# Mutating a nanobody against a NifU-like protein

The target, a NifU-like protein from [Eubacterium] brachy: MGETINNIKAILDQIRPFLQRDGGDIEFVEYIEDKKTVVVKLQGACSGCPGAQMTLKGVVENVMKEALPEDVQYVEAVAF

The starting binder, a 125-residue nanobody: QVQLVESGGGVVQPGRSLRLSCAASGSLEFPLETGWYRQAPGKQRELVASIKGFSGKTNYADSVKGRFTISRDNSKNTMYLQMNSLKPEDTAVYYCYAREFIFDLGYVYRRENYWGQGTQVTVSS

This is the structural model for those sequences.
Amino acid sequence: MGETINNIKAILDQIRPFLQRDGGDIEFVEYIEDKKTVVVKLQGACSGCPGAQMTLKGVVENVMKEALPEDVQYVEAVAF
Amino acid sequence: QVQLVESGGGVVQPGRSLRLSCAASGSLEFPLETGWYRQAPGKQRELVASIKGFSGKTNYADSVKGRFTISRDNSKNTMYLQMNSLKPEDTAVYYCYAREFIFDLGYVYRRENYWGQGTQVTVSS
Repeated sequence: MGETINNIKAILDQIRPFLQRDGGDIEFVEYIEDKKTVVVKLQGACSGCPGAQMTLKGVVENVMKEALPEDVQYVEAVAF
Repeated sequence: QVQLVESGGGVVQPGRSLRLSCAASGSLEFPLETGWYRQAPGKQRELVASIKGFSGKTNYADSVKGRFTISRDNSKNTMYLQMNSLKPEDTAVYYCYAREFIFDLGYVYRRENYWGQGTQVTVSS
């Protein structure tokens, strides 16, 4: 549990520089173990492009699934 | 661009050990998995062992479980395959590989696979 969350955070931290090059960002919110779901907050230029949040969510979800295939299946975004 | 270079191959008698090394020329941007494949003459390339980039979970082919151990030293960008109790059927060219995501502008990404040139392992009396 705690090790999985640390791995999730490490993956997000490694993605952030690439997102920031495009004016976006991402923040860890929580991990729902029973649903294998990571909840994140998407920030920045994602709000300035129709469908950009859906594209970014999809990218992060695919990256998580390939990096932690036994622990993560879904990524969901929240708005603030 | 990352290059992988294997070393440590050679000719040994059955029952002996070898340690293969795989050095990377640079850091991967987003490492997913690294490991070893081998290809014997007339056979398809097969997975030998792998390590997941973030979890560190290892996987082994059934034919090498208990005899081979994969490890890595992140400070040296180097991965190892310790091969104990070698058998003639382990004779093959051994290739290290690495897989990563490359992120491009516009939230675009692609998967890249890198392969070494191979190192020969021959187990014969």

The site is largely helical. Target residues I11, I15, F18, L19, L56, V59 and V63 form a hydrophobic surface, bordered by the polar Q14, R21 and N62 and the acidic D22, E66 and E70. The nanobody approaches with CDR1 (including positions 29–32), CDR2 (54 and 57) and CDR3 (101–111). Numbering is sequential along each chain and follows no antibody scheme.

Every structure and outcome here is a computational prediction, and none comes from an assay. Each design mutates the best design so far and is compared with it.

## F30H

F30H, placed in the starting nanobody, leaves predicted binding where it was. In CDR1, F30 lies against target I11, Q14, I15 and V63, whereas the more polar histidine keeps only Q14. Binder E29 loses target F18, and binder F54 picks up target A10. Losing so much hydrophobic contact at no clear cost suggests that the phenyl ring is not essential. The mutation is not kept.

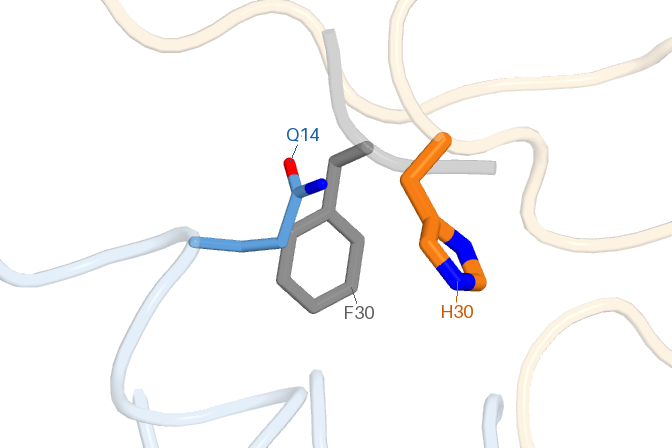
F30H beside target Q14, with the old binder laid onto the new pose; in close-ups the old side chain is gray, the new one orange and target residues blue. Each close-up shows one of several predicted models, with close polar atoms joined by dashes; the description keeps to bonds found in a majority of the models.

## Y107W

Y107W makes for an essentially unchanged binder in the prediction. The CDR3 tyrosine touches target L19, D22 and L56, and its backbone hydrogen-bonds to D22. Tryptophan preserves all this, reaches target G24 and A52, and hydrogen-bonds to the L19 backbone. However, binder F103 loses its backbone hydrogen bond to target R21, so the gains may be offset. Tyrosine stays.

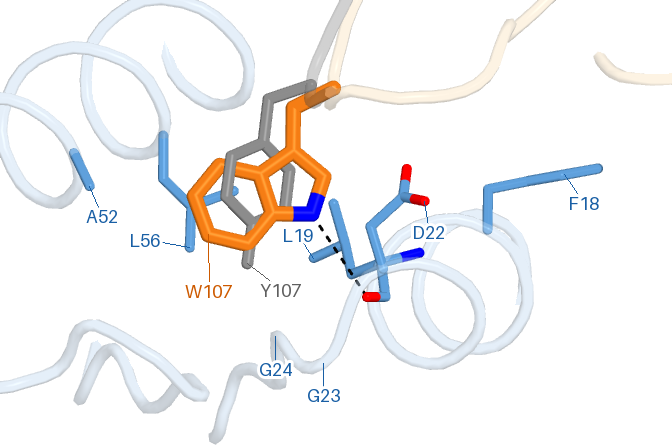
Y107W among target F18, L19, D22, G24, A52 and L56.

## G106M

The G106M variant shows about the same modelled binding. Methionine gives this CDR3 position a contact with target L19, but the glycine's backbone hydrogen bond to target D22 disappears. Neighboring Y107 loses both L19 and its own bond to D22, and binder F103 loses its bond to target R21. This looks like an even trade, and glycine is retained.

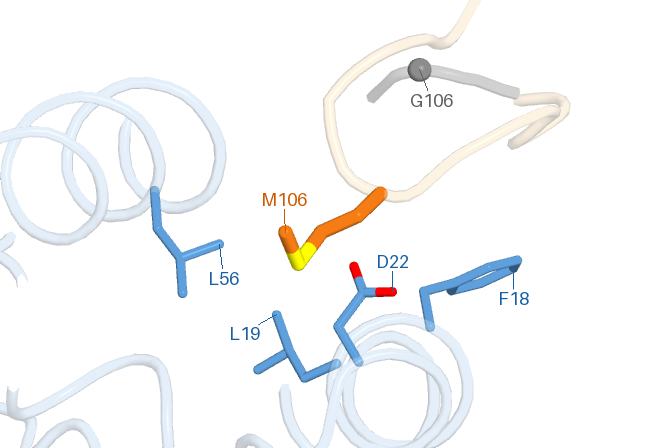
G106M near target F18, L19, D22 and L56, with the old binder laid onto the new pose.

## E29D+T34M+K57R

E29D+T34M+K57R appears, by computation, to boost binding. In CDR1, D29 repeats the glutamate's backbone hydrogen bond to target Q14 and its contact with F18, while position 34 has no consistent target contact before or after. In CDR2, R57 keeps the lysine's salt bridge to target E70 and also rests against that residue, as a broad guanidinium group readily can. That is the visible change, but the credit cannot be divided among the mutations. All three carry forward.

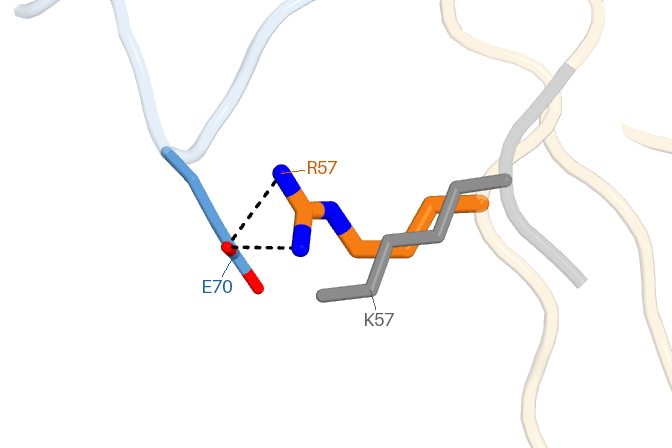
K57R next to target E70.

## P31V+G106Y+Y109K

Following P31V+G106Y+Y109K, the complex shows severely impaired predicted binding. No reliable pose emerges, so only the old contacts can guide us. P31 in CDR1 grazes target Q14, and in CDR3 the G106 backbone bonds to target D22 while Y109 covers target V59 and hydrogen-bonds to N62. Removing proline may loosen CDR1, and lysine is a poor substitute for a ring over valine, but neither cause is isolated. The set is dropped.

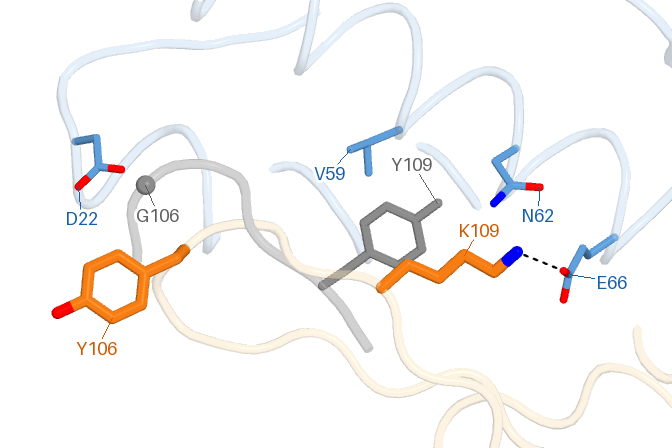
Y109K and G106Y with target D22, V59, N62 and E66.

## F30I

Here is the prediction for F30I: binding is up. Isoleucine keeps target Q14 and I15 but gives up the phenylalanine's contacts with I11 and V63. Meanwhile, in CDR3, F101 gains target N62 and F103 gains target V59. A compact hydrophobic residue may let the neighboring loop settle while still covering I15, which histidine does not do. This becomes the best design so far.

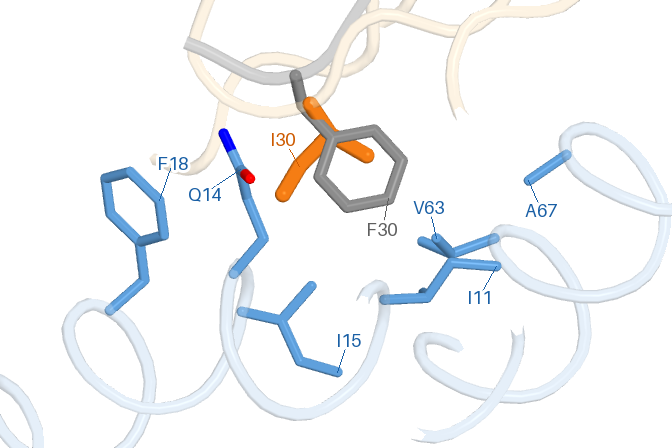
F30I with target I11, Q14, I15, F18, V63 and A67.

## L105F

L105F, added to the best design so far, leaves computed binding roughly level. Both side chains lie against target R21 from CDR3. An aromatic ring can stack on arginine, but here it finds no new partner and apparently offers nothing beyond leucine, which stays.

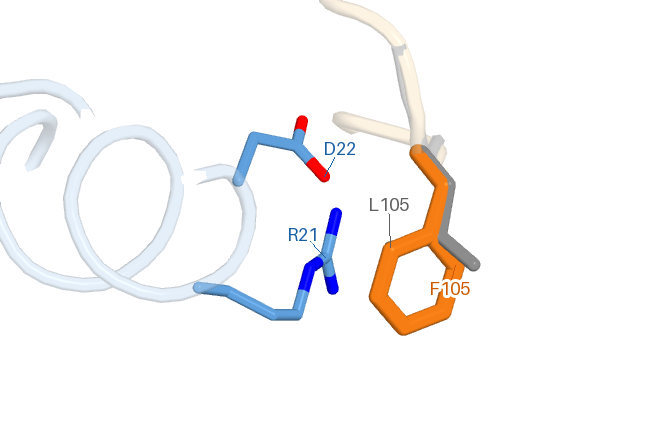
L105F near target R21 and D22.

## L32P

L32P makes for a much worse predicted binder. In CDR1, leucine rests on target E66 and A67, and with proline the complex has no dependable pose. Proline is shorter, lacks an amide hydrogen and restricts the backbone, so it could both remove that contact and distort the loop. L32 is retained.

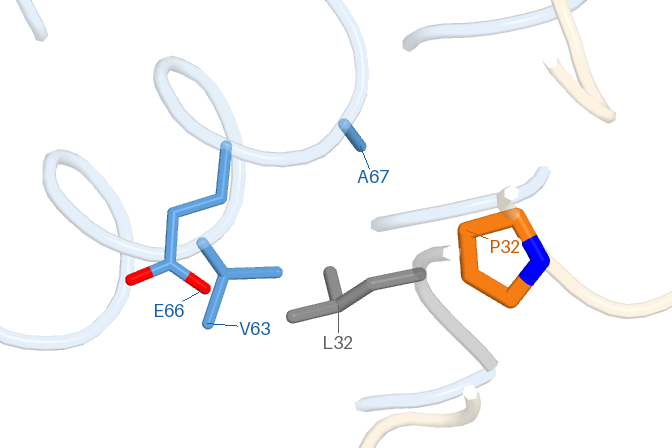
L32P with target V63, E66 and A67.

## F54V

The F54V variant shows sharply reduced binding in the model. From CDR2, the phenyl ring spreads over target A10, I11 and Q14, and the valine version cannot be placed with confidence. Valine is hydrophobic too, so the likely problem is its short reach and small surface. The mutation is discarded.

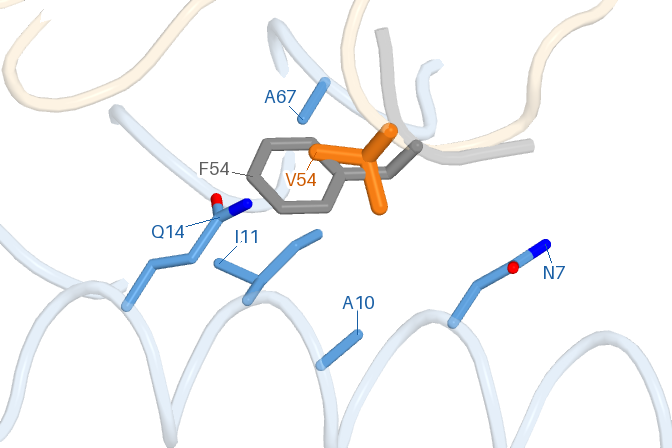
F54V with target N7, A10, I11, Q14 and A67.

## F103I

F103I appears to strengthen predicted binding. This CDR3 residue sits on the hydrophobic surface, touching target I15, F18, V59 and V63. Isoleucine keeps all but V63 and preserves the backbone hydrogen bond to target R21. Elsewhere, binder I30 loses its side-chain contact with target Q14, and Y107 its backbone bond to target D22. These losses do not explain the gain, though a branched side chain may simply fit better. I103 carries forward.

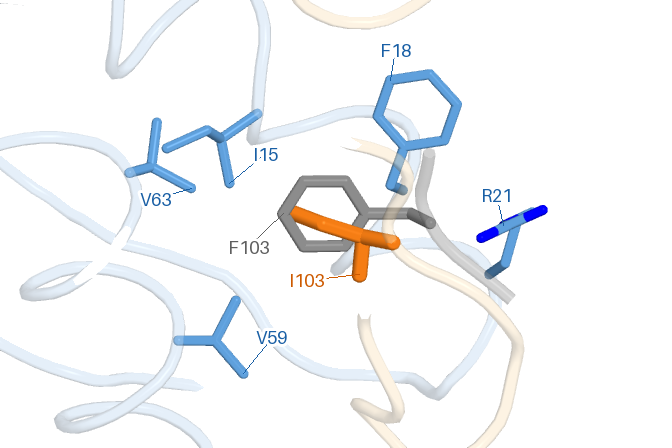
F103I among target I15, F18, R21, V59 and V63.

## D104E+Y107D

Following D104E+Y107D, the modelled complex binds far less well. In CDR3, D104 only brushes target R21 and D22, and glutamate makes no lasting contact. Y107 touches target L19, D22, T55 and L56, of which aspartate keeps only T55. Binder D29 and I103 lose their backbone hydrogen bonds, and L105 leaves target R21. Putting a carboxylate near leucines and the acidic D22 is a plausible cause, though it is not tested alone. Neither mutation is kept.

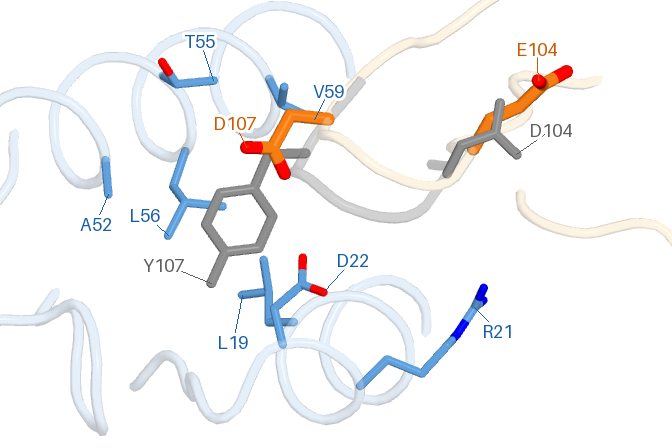
Y107D and D104E with target L19, R21, D22, A52, T55, L56 and V59.

## F54D

The prediction for F54D is that binding is steeply down, with no trustworthy pose. Aspartate replaces the ring over target A10, I11 and Q14 with a short, charged group that is costly to strip of water. Together with the valine result, this suggests that the spot needs a broad nonpolar face. F54 stays.

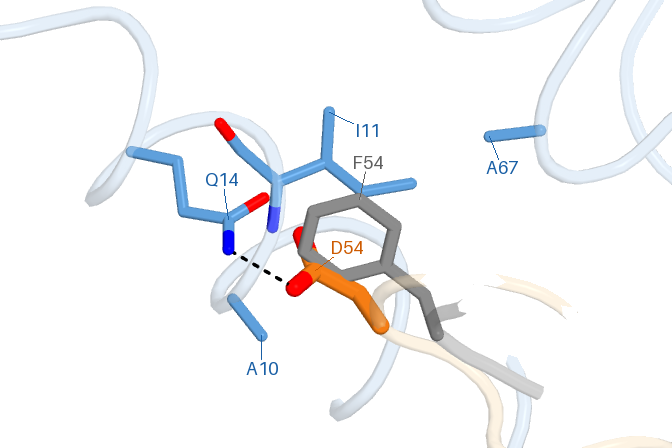
F54D with target A10, I11, Q14 and A67.

## F54L+F101E+Y107I

F54L+F101E+Y107I shifts predicted binding very unfavorably, and no convincing pose remains. Three aromatic rings go at once: F54 from target A10, I11 and Q14, F101 from target N62 and V63, and Y107 from the patch around target L19 and L56. E101 would also bring negative charge toward target E66. Any of these could be responsible, and all are dropped.

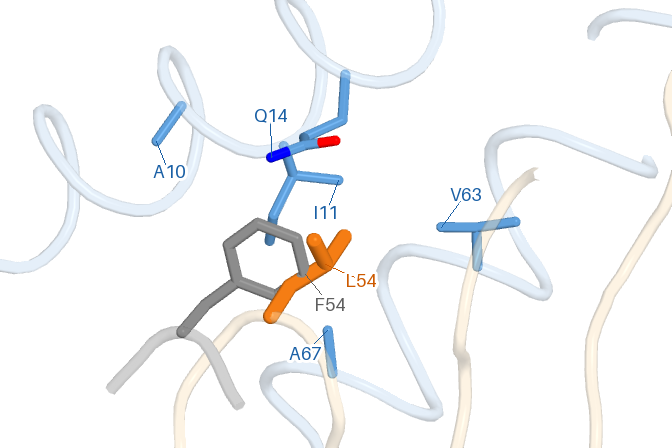
F54L with target A10, I11, Q14, V63 and A67.

## D29A+L105P

D29A+L105P makes for a better binder in the calculation. Alanine gives up the aspartate's contact with target F18 and its backbone hydrogen bond to Q14, but the backbone of binder I30 now bonds to Q14 instead. Proline keeps the leucine's contact with target R21 and may stiffen CDR3.

The changes spread further. Binder K52 gains a hydrogen bond to the target E66 backbone, F101 trades target N62 for Q14, F54 leaves Q14, and Y109 loses its hydrogen bond to N62. The gain may come from this resettling, and neither mutation can claim it alone. The pair joins the best design so far.

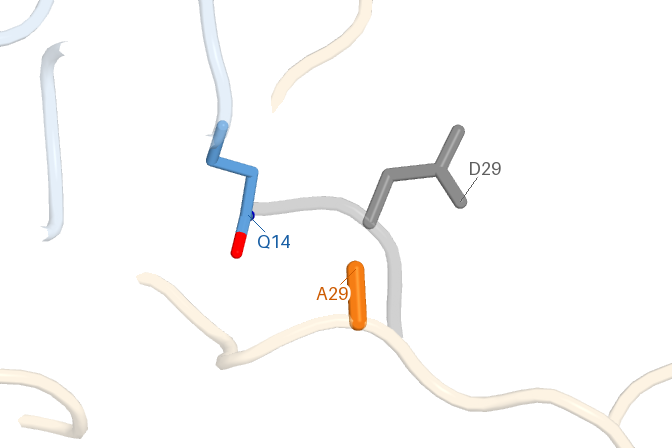
D29A beside target Q14, with the old binder laid onto the new pose.

## K52T+F54I+D104T

The K52T+F54I+D104T variant shows greatly reduced predicted binding. In CDR2, K52 bonds to the target E66 backbone and touches P69, whereas threonine only skims A67. I54 contacts target N7 and I11, losing the ring's hold on A10 and A67. Position 104 stays peripheral. Binder A29 and I30 gain target F18, but I30 loses its bond to target Q14, and F101 leaves Q14 and I15. Shortening both CDR2 side chains may unseat the interface. The set is not kept.

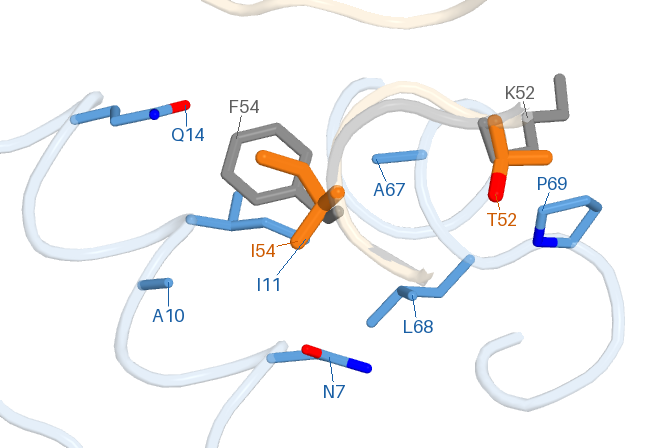
F54I and K52T with target N7, A10, I11, Q14, A67, L68 and P69.

## F54I+D104I+Y109F

F54I+D104I+Y109F appears to compromise computed binding badly, leaving the pose unresolved. The ring at 54 is again removed from target A10, I11 and A67, and D104, at the fringe of target R21, turns hydrophobic. Y109 lies over target V59, N62 and V63 and hydrogen-bonds to E66, a bond that phenylalanine's side chain cannot make. The result fits the earlier losses at 54, but the mutations cannot be separated. None carries forward.

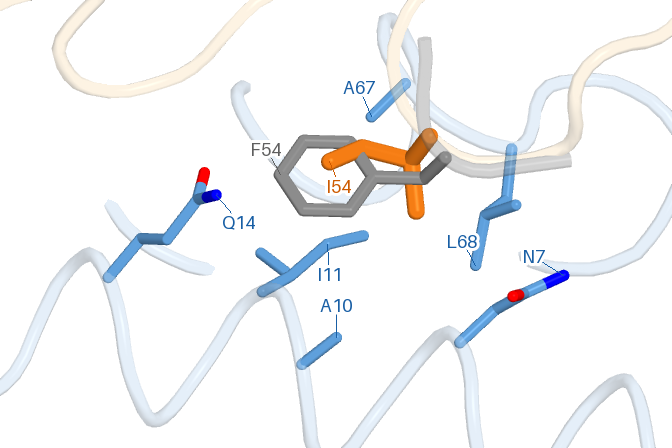
F54I with target N7, A10, I11, Q14, A67 and L68.

## I30Y+P105I

Following I30Y+P105I, the complex is predicted to bind much more weakly. Y30 loses the backbone hydrogen bond to target Q14, and I105 only grazes target R21, where proline sat snugly. Binder K52 lets go of target E66 and P69, and R99 in CDR3 loses its salt bridge to E66. Both positions have accommodated large side chains before, so bulk alone is a weak explanation; the resettled loops may be less tolerant. The pair is discarded.

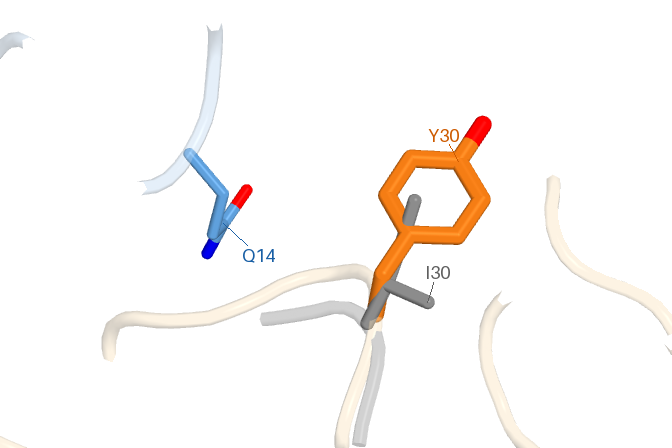
I30Y next to target Q14.

## L32F+R99Q+I102V

For L32F+R99Q+I102V, the prediction is a large drop in binding. F32 keeps the leucine's contacts with target E66 and A67 and adds V63. In CDR3, neutral Q99 loses the arginine's salt bridge to E66, and the shorter V102 hardly reaches target F18, which isoleucine touched. Binder F54 gains a backbone hydrogen bond to target N7, but K52 loses E66 and P69. The added contacts apparently cannot repay the losses, and the set is dropped.

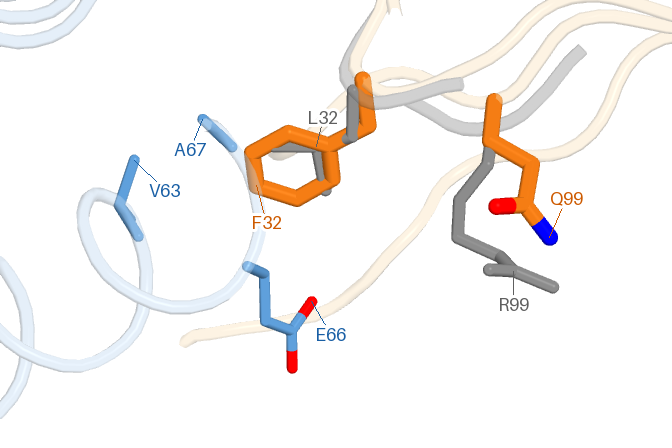
L32F and R99Q with target V63, E66 and A67.

## L32F+D104Y

L32F+D104Y shifts modelled binding strongly for the worse. F32 touches target E66 and A67 as leucine does, and Y104 remains marginal near target R21 and D22. Target Q14 passes from binder F101 to F54. Both K52 and R99 lose their bonds to target E66, although neither is mutated. Since both L32F designs lose these bonds, the ring may disturb the arrangement around E66, though it is never tested alone. Neither mutation is kept.

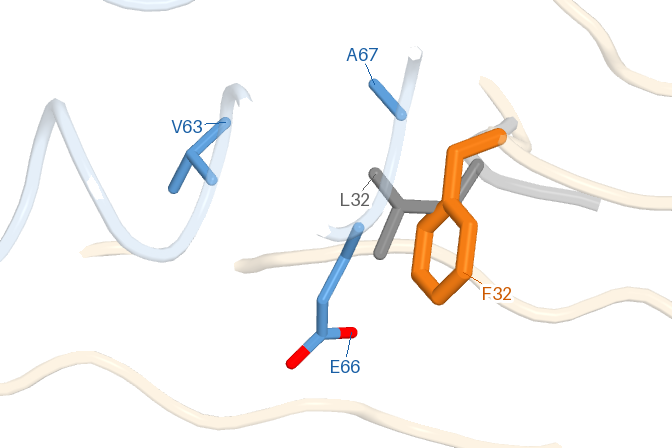
L32F with target V63, E66 and A67.

## The best design overall

The best design is the one reached with D29A+L105P. Relative to the start it carries E29A+F30I+T34M+K57R+F103I+L105P. It is predicted to bind far better, and its interface is modelled with confidence.

Its sequence: QVQLVESGGGVVQPGRSLRLSCAASGSLAIPLEMGWYRQAPGKQRELVASIKGFSGRTNYADSVKGRFTISRDNSKNTMYLQMNSLKPEDTAVYYCYAREFIIDPGYVYRRENYWGQGTQVTVSS

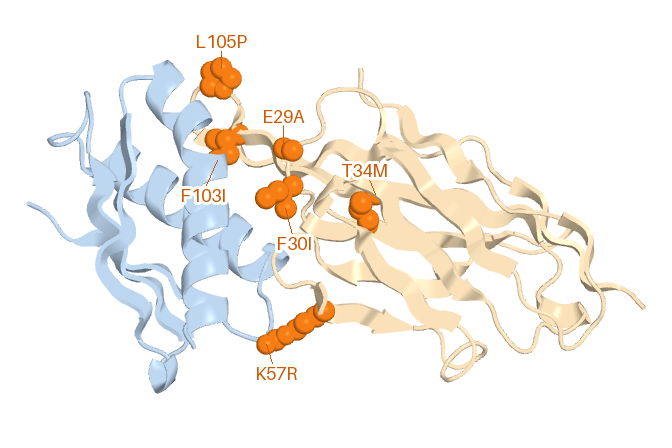
The whole final complex, with the target pale blue, the binder pale orange and side chains that differ from the start as orange spheres.

## What this target wants

The predictions favor hydrophobic cover over the target's helices. Binder F101, I102 and I103 gather around target F18, with F101 and I103 also reaching I15. Y107 covers target L19 and L56, and Y109 covers V59 and V63. Larger is not always better: isoleucine beats phenylalanine at both 30 and 103, and tryptophan adds nothing clear at 107. At 54, however, phenylalanine is favored over target A10, I11 and A67, and every design that replaces it fares far worse.

On the acidic rim, the predictions favor long basic side chains and hydrogen-bond donors. Binder R57 pairs with target E70 and D71, while R99, R111, Y109 and K52 converge on target E66, with L32 alongside. The backbones of binder I30 and I103 bond to target Q14 and R21, and P105 rests against R21.

The changes to avoid are a small or charged residue at 54 and proline at 32. With less certainty, because they appear only in combinations, the predictions also disfavor acids at 101 or 107, phenylalanine at 32, and mutations that break up the bonds around target E66.